# Substitutions in a minibinder against a Reinekea chromosome segregation ATPase

The target was a chromosome segregation ATPase from Reinekea, or possibly one domain of it.

Target sequence: MPKQELKSLFQRLRDHLPEGEASAQQKMLMDHIQYHIHAVDEPDPVDQSLRQSVQTLIEDLESDHPKSAAVAKNILETLAAIGI

Starting minibinder: SSRRARRMREKLIRAVKERLRGFPVVARIAVRFLELPIEIPAEFYEWLYRMLLRDPEKFAILMEGFYEYYAAKRGRGKEARKLKRLARKERAAQ

Modelled complex:
């Protein structure tokens, strides 16, 4: 189920980027991503905001949190595989 | 500090109104998000301000998502999704 896979990847992202280490924009992006992941199976259509938030988070993490950026890239790849 | 955050928020709201003048629905969503009674540090407003200047479409997409998230927490998710659809139509009409 793509929703469960996304939830698992997001939990791994949380594990690699504890809230105490995340910047304000990273926290906001993480909260936004979490909200939309839980809505993926709902009747409304694919959300460009989810994909954009994940891409923005990758860009922001890349220099200081490369392992976290790699997990976020897996999320992006999973979204692409299901057409998001 | 909260004073610096308020100054940056006001600066950002003015910039949204000026730079998104041709996109009133997008601007309305962004202003509604920025006026929410949530505590946001000055650095976050500065980050958003730079984004608005460098990539206003990315800014718009993020504002639509952020506003929907907070509106949904207040039971106004359907209203926020309706505004988001209108904003996307507005941007596509370019």
């Amino acid at each position: 189920m793509p929703k469960q896979e996304l939830k698992s990847l997001f939990q791994r992202l949380r594990d690699h980027l504890p809230e105490g280490e995340a910047s304000a924009q990273q926290k906001m992006l993480m909260d936004h991503i979490q909200y939309h992941i839980h809505a993926v199976d709902e009747p409304d259509p694919v959300d460009q905001s989810l994909r954009q938030s994940v891409q923005t988070l990758i860009e922001d993490l890349e220099s200081d949190h490369p392992k976290s950026a790699a997990v976020a890239k897996n999320i992006l790849e999973t979204l692409a595989a299901i057409g998001i | 500090s909260s004073r610096r955050a308020r100054r940056m928020r006001e600066k950002l709201i003015r910039a949204v109104k000026e730079r998104l003048r041709g996109f009133p629905v997008v601007a309305r969503i962004a202003v509604r998000f920025l006026e929410l009674p949530i505590e946001i540090p000055a650095e976050f407003y500065e980050w958003l301000y730079r984004m608005l200047l460098r990539d206003p479409e990315k800014f718009a997409i993020l504002m639509e998502g952020f506003y929907e998230y907070y509106a949904a927490k207040r039971g106004r998710g359907k209203e926020a999704r309706k505004l988001k659809r209108l904003a996307r139509k507005e941007r596509a009409a370019q």

All structures and outcomes below were predicted by a structural model, and although plausible, none was verified by experiment.

## 1. K58R+R74K+R88K

On binder helix 4, K58 touched target Q52 and formed a salt bridge with E59, while R74 had no steady partner. R88, on helix 5, paired with target D47 and hydrogen-bonded to S49.

Predicted binding was far weaker, and the starting design remained the baseline. The variant could not be placed reliably on the target. Every charge was preserved, so side-chain shape or reach may have mattered.

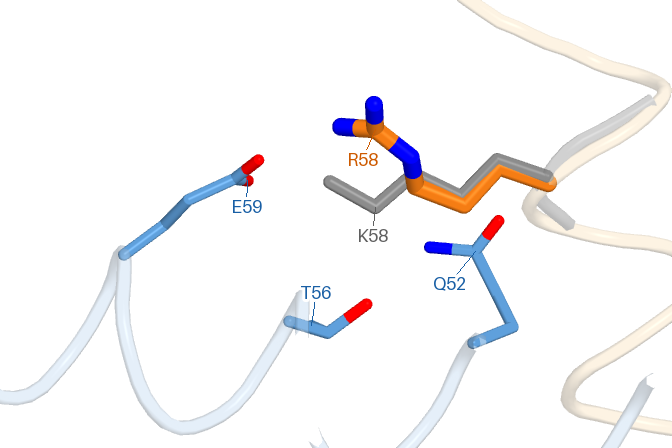
K58R overlaid on the baseline pose, with the old side chain in gray, the new one in orange, and target Q52, T56 and E59 in blue. Throughout, dashed lines are the polar contacts of just the one model drawn; the text follows the consensus of the predictions, so the two can differ.

## 2. L62R+E68A+A72P

These substitutions all fell on binder helix 4, where L62 lay against target Q52, S53 and T56, and both E68 and A72 met target Y35.

The combination was expected to hurt badly and gave no dependable bound structure. Proline tends to break helices, and arginine brought a long, charged side chain to a packing position; either could have been responsible.

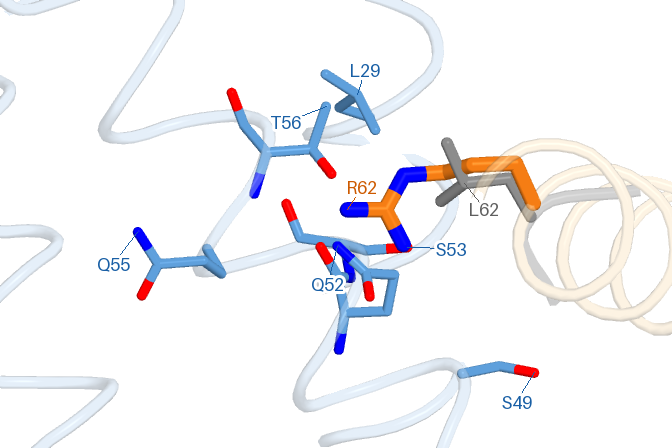
L62R on the baseline pose, near target Q52, S53 and T56.

## 3. E64L+Y69W+R88Q

On binder helix 4, E64 grazed target S49, and Y69 rested against target D31 and Y35. Binder R88 held its salt bridge to target D47.

This variant was far inferior by the score, and its placement was uncertain. The bulkier ring and the loss of the charge facing D47 were both plausible causes, but neither was tested alone.

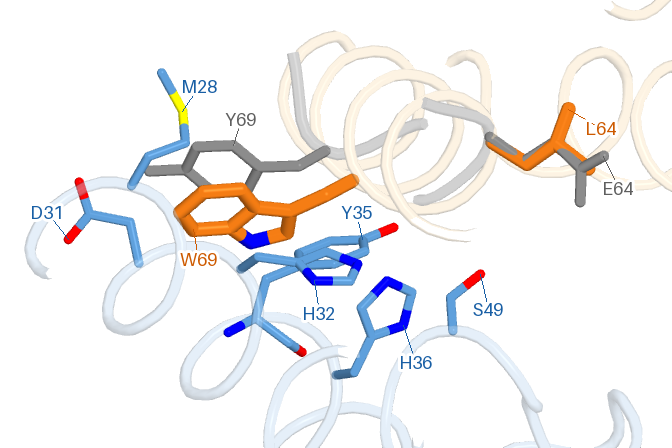
Y69W and E64L on the baseline pose, with target D31, Y35 and S49.

## 4. Y69H

The binder's helix 4 tyrosine, which touched target D31 and Y35, became a smaller histidine.

The substitution was predicted to boost binding and entered the baseline. H69 kept the same partners. Elsewhere, binder R88 gained contact with target Q48, binder I61 lost a backbone hydrogen bond to target S49, and binder Y70 left target M28. A compact polar ring may have suited this partly acidic patch better.

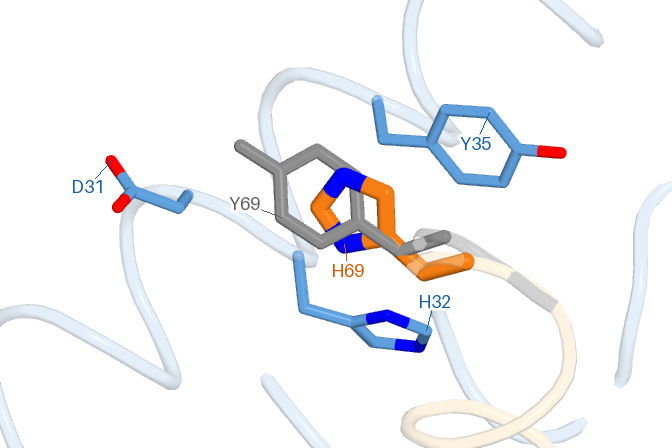
Y69H beside target D31, H32 and Y35.

## 5. L62I

Binder L62, seated against target Q52, S53 and T56, was exchanged for its isomer, which branches closer to the backbone.

Predicted binding was essentially unchanged, so the baseline kept leucine. I62 reached Q52 and S53 but not T56. Meanwhile binder H69 gained a hydrogen bond to target H32 and binder Y70 returned to target M28, perhaps offsetting that loss.

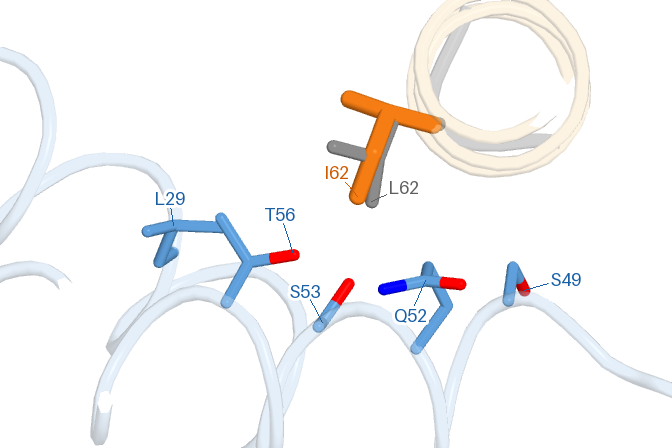
L62I facing target Q52, S53 and T56.

## 6. L62F

An aromatic ring replaced the same binder leucine opposite target Q52, S53 and T56.

The change was predicted to diminish binding sharply, and no trustworthy complex emerged. Since isoleucine was tolerated, phenylalanine was probably too large or too rigid for the space.

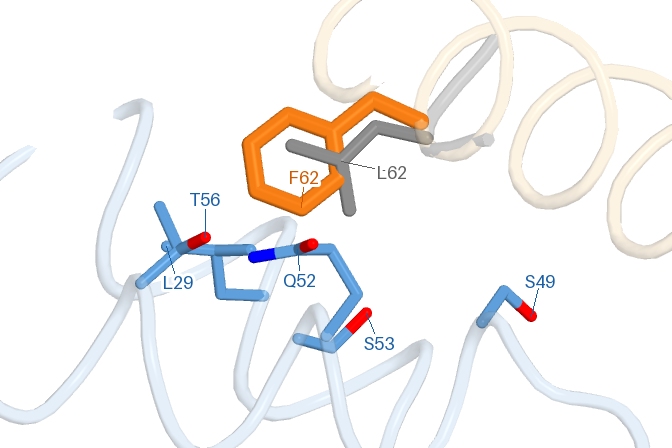
L62F on the baseline pose, among target L29, Q52, S53 and T56.

## 7. W47Q

W47, on binder helix 3, spanned target Q25, L29 and T56. Glutamine replaced its indole ring with a flexible amide.

By the score this variant was far inferior, with no well-defined binding position. Tryptophan's broad surface had probably linked parts of the target that glutamine could not cover together.

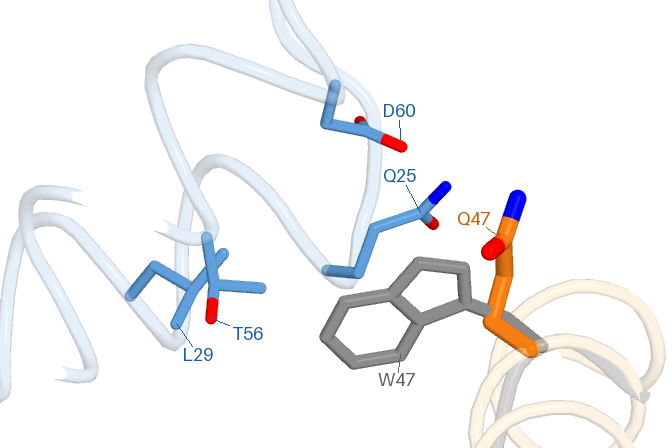
W47Q on the baseline pose, with target Q25, L29, T56 and D60.

## 8. W47T

Short, branched threonine took the place of the binder tryptophan that covered target Q25, L29 and T56.

Predicted binding was much weaker, and the docking was again unreliable. Together with W47Q, this suggested a need for a large, mostly nonpolar side chain.

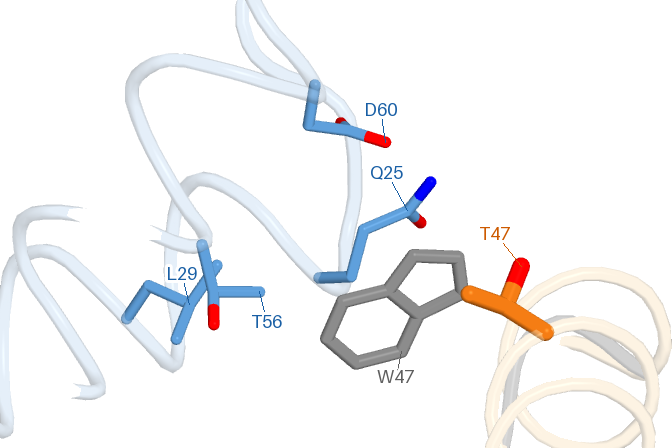
W47T on the baseline pose, opposite target Q25, L29 and T56.

## 9. I61T+F66I+A72R

Along binder helix 4, I61 touched target Q48 and Q52, F66 nestled against target M28, L29 and H32, and A72 met target Y35.

These substitutions were expected to hurt greatly, and the model settled on no clear arrangement. Shrinking I61 and F66 may have loosened the packing, though crowding by the new arginine was also possible.

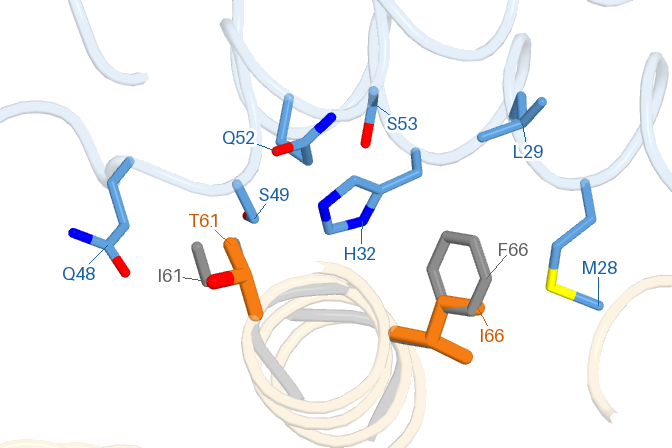
I61T and F66I on the baseline pose, near target M28, L29, H32, Q48 and Q52.

## 10. M8L

M8 sat on binder helix 1 and had no lasting contact with the target.

Leucine there was predicted to diminish binding severely, leaving the complex poorly defined. Interface contacts did not explain this; methionine may have supported the binder's own fold.

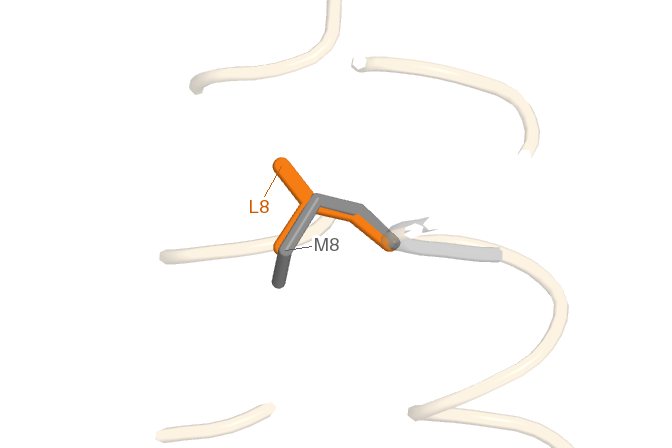
M8L on the baseline pose, with no target residue close enough to draw.

## 11. L62K+F66Q+R88Y

Binder L62 contacted target Q52, S53 and T56, and binder F66 contacted target M28, L29 and H32. On helix 5, R88 paired with target D47 and touched Q48.

The variant proved far inferior by the score and could not be positioned with confidence. It made two hydrophobic side chains polar and removed a salt-bridging charge, any of which might have been costly.

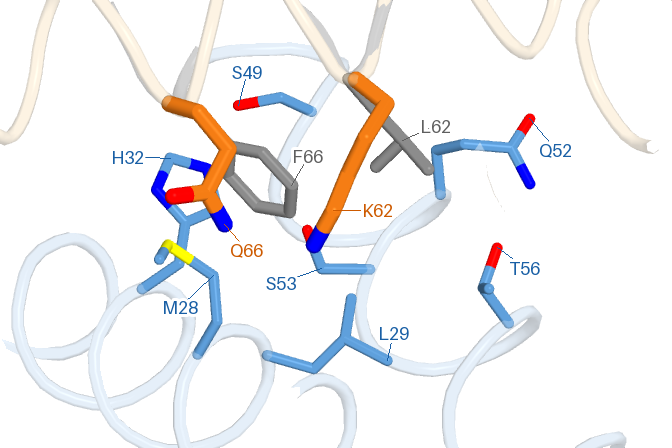
F66Q and L62K on the baseline pose, with target M28, L29, H32, Q52 and T56.

## 12. E68V

In the baseline, E68 on binder helix 4 only brushed target Y35 and H36.

With valine, predicted binding was far weaker and no reliable placement was found. Such light contacts hardly accounted for this. Valine's poorer helix-forming tendency, or the loss of a long polar side chain, may have contributed.

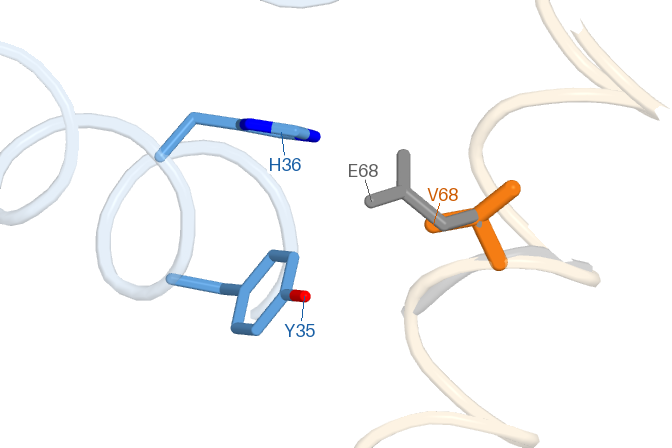
E68V on the baseline pose, next to target Y35 and H36.

## 13. I40K

Lysine replaced I40, which lay in the loop between binder helices 2 and 3 without a steady target partner.

This substitution was expected to help, and it joined Y69H in the baseline. K40 made only glancing contact with target M28, too little to explain the gain. A charged side chain may simply have suited the loop better.

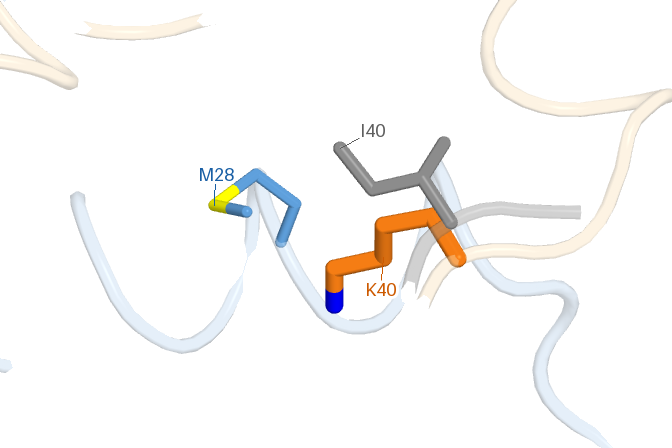
I40K near target M28.

## 14. F44G+F66M+E68D

F44, on binder helix 3, covered target A24, Q25 and M28. On helix 4, F66 met target M28, L29 and H32, while E68 sat near the like charge of target D47.

The set was predicted to diminish binding greatly. G44 made no steady contact, M66 missed L29, and D68 remained near D47. Gains elsewhere, including binder W47 reaching target M28, did not compensate. Lost aromatic packing was a likely cause, although no substitution was isolated.

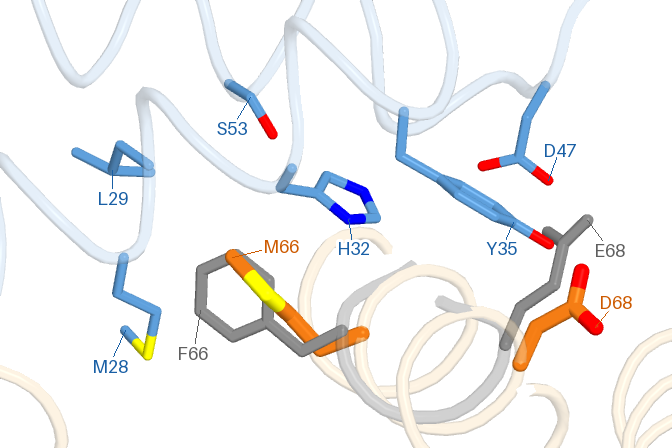
F66M and E68D with target M28, L29, H32, Y35 and D47.

## 15. R32E+R74K+R85K

These binder arginines lay on helices 2, 4 and 5, respectively, and none consistently touched the target.

The variant was superior by the score, and all three substitutions were carried forward. The new residues also lacked steady target contacts. However, binder H69 gained a hydrogen bond to target H32, binder E68 no longer sat close to target D47, and binder A72 left target Y35. The benefit was presumably indirect. R74K had also appeared in variant 1, so it was evidently not harmful in every setting.

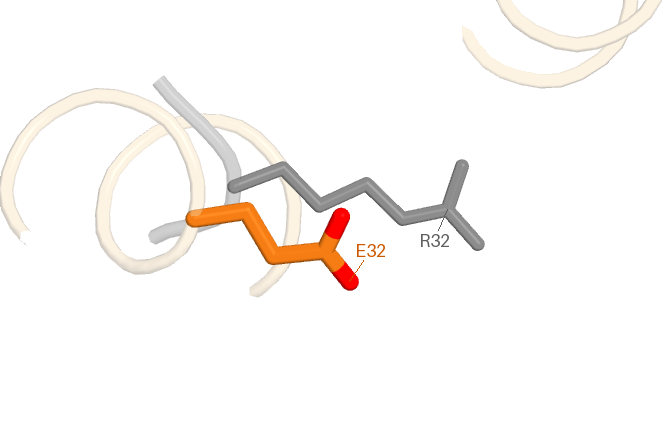
R32E, with no target residue near enough to show.

## 16. F33Y+F66I+E68Q

F33, on binder helix 2, leaned on target M28. Binder F66 touched target M28, L29 and H32, and binder E68 now hydrogen-bonded to target Y35.

Predicted binding was much weaker, with no dependable bound geometry. F66I was shared with variant 9, which cast suspicion on losing that ring, but a hydroxyl near M28 or the lost charge could also have mattered.

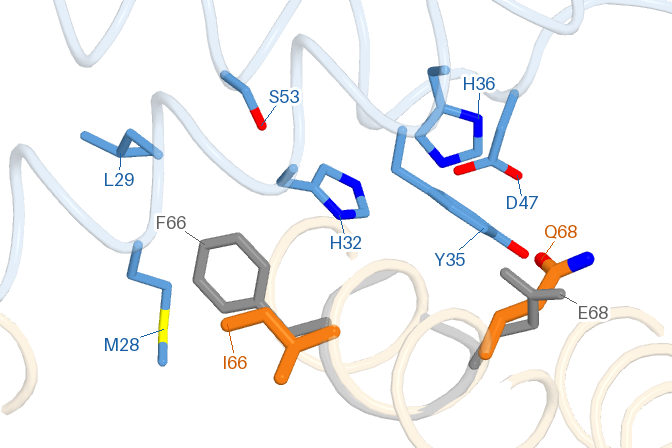
F66I and E68Q on the baseline pose, near target M28, L29, H32 and Y35.

## 17. I61N

On binder helix 4, I61 lay across target Q48, S49 and Q52. Asparagine put a polar amide in its place.

The exchange was expected to hurt considerably. N61 touched and hydrogen-bonded to Q52 and made a backbone hydrogen bond to S49, but no longer reached Q48. Binder W47 also lost target T56, and binder H69 lost its hydrogen bond to target H32. The new bonds apparently could not repay the lost packing.

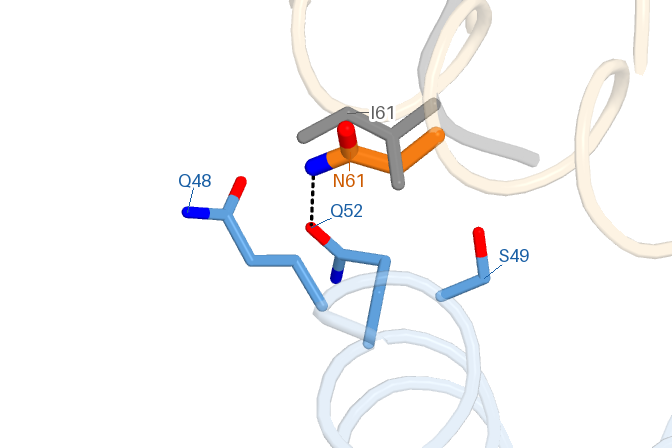
I61N against target Q48, S49 and Q52.

## 18. L62S

Small, polar serine replaced binder L62 at its site against target Q52, S53 and T56.

This variant was far inferior by the score. S62 hydrogen-bonded to Q52 but gave up the leucine's packing. Binder K58 gained contact with target T56 as binder W47 lost it, and binder G65 replaced H69 in hydrogen-bonding to target H32. With isoleucine tolerated and phenylalanine disfavored, the site appeared to need a medium-sized aliphatic group.

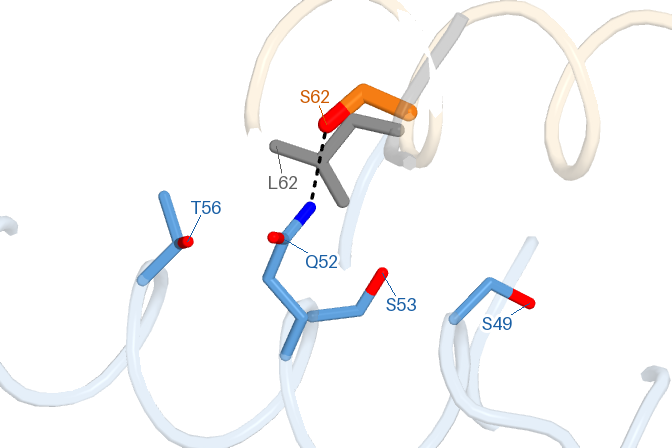
L62S beside target S49, Q52, S53 and T56.

## The resulting design and what the target wants

The best design was variant 15, carrying R32E+I40K+Y69H+R74K+R85K. Its predicted binding was far stronger than the starting design's, and its interface was modelled with confidence.

Final sequence: SSRRARRMREKLIRAVKERLRGFPVVARIAVEFLELPIEKPAEFYEWLYRMLLRDPEKFAILMEGFYEHYAAKKGRGKEARKLKKLARKERAAQ

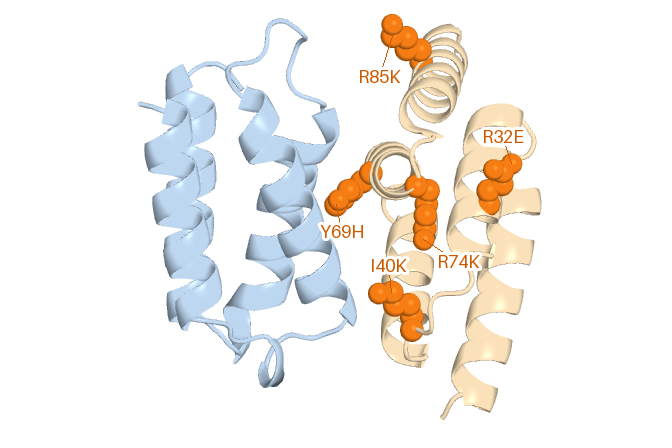
The whole final complex, with the target in pale blue, the binder in pale orange, and side chains that differ from the start as orange spheres.

The predictions favored keeping the binder's aromatic cluster of F33, F44, W47 and F66, flanked by P41, over target A24, Q25, M28 and L29. The evidence was firmest for W47, since the phenylalanines changed only in combinations. Along target Q48 to T56, they favored medium-sized aliphatic residues at binder positions 61 and 62, even though that surface is polar.

Around this core, the preferred design had polar partners: binder H69 against target D31, H32 and Y35, binder E68 at target Y35, binder K58 at target E59, and binder K84 and R88 at target D47.

The predictions argued against shrinking W47, enlarging L62, trading aliphatic packing for hydrogen bonds, or placing valine at binder position 68. They favored leaving the core intact and adjusting its surroundings, with the caution from M8L that even a mild substitution away from the interface can be costly.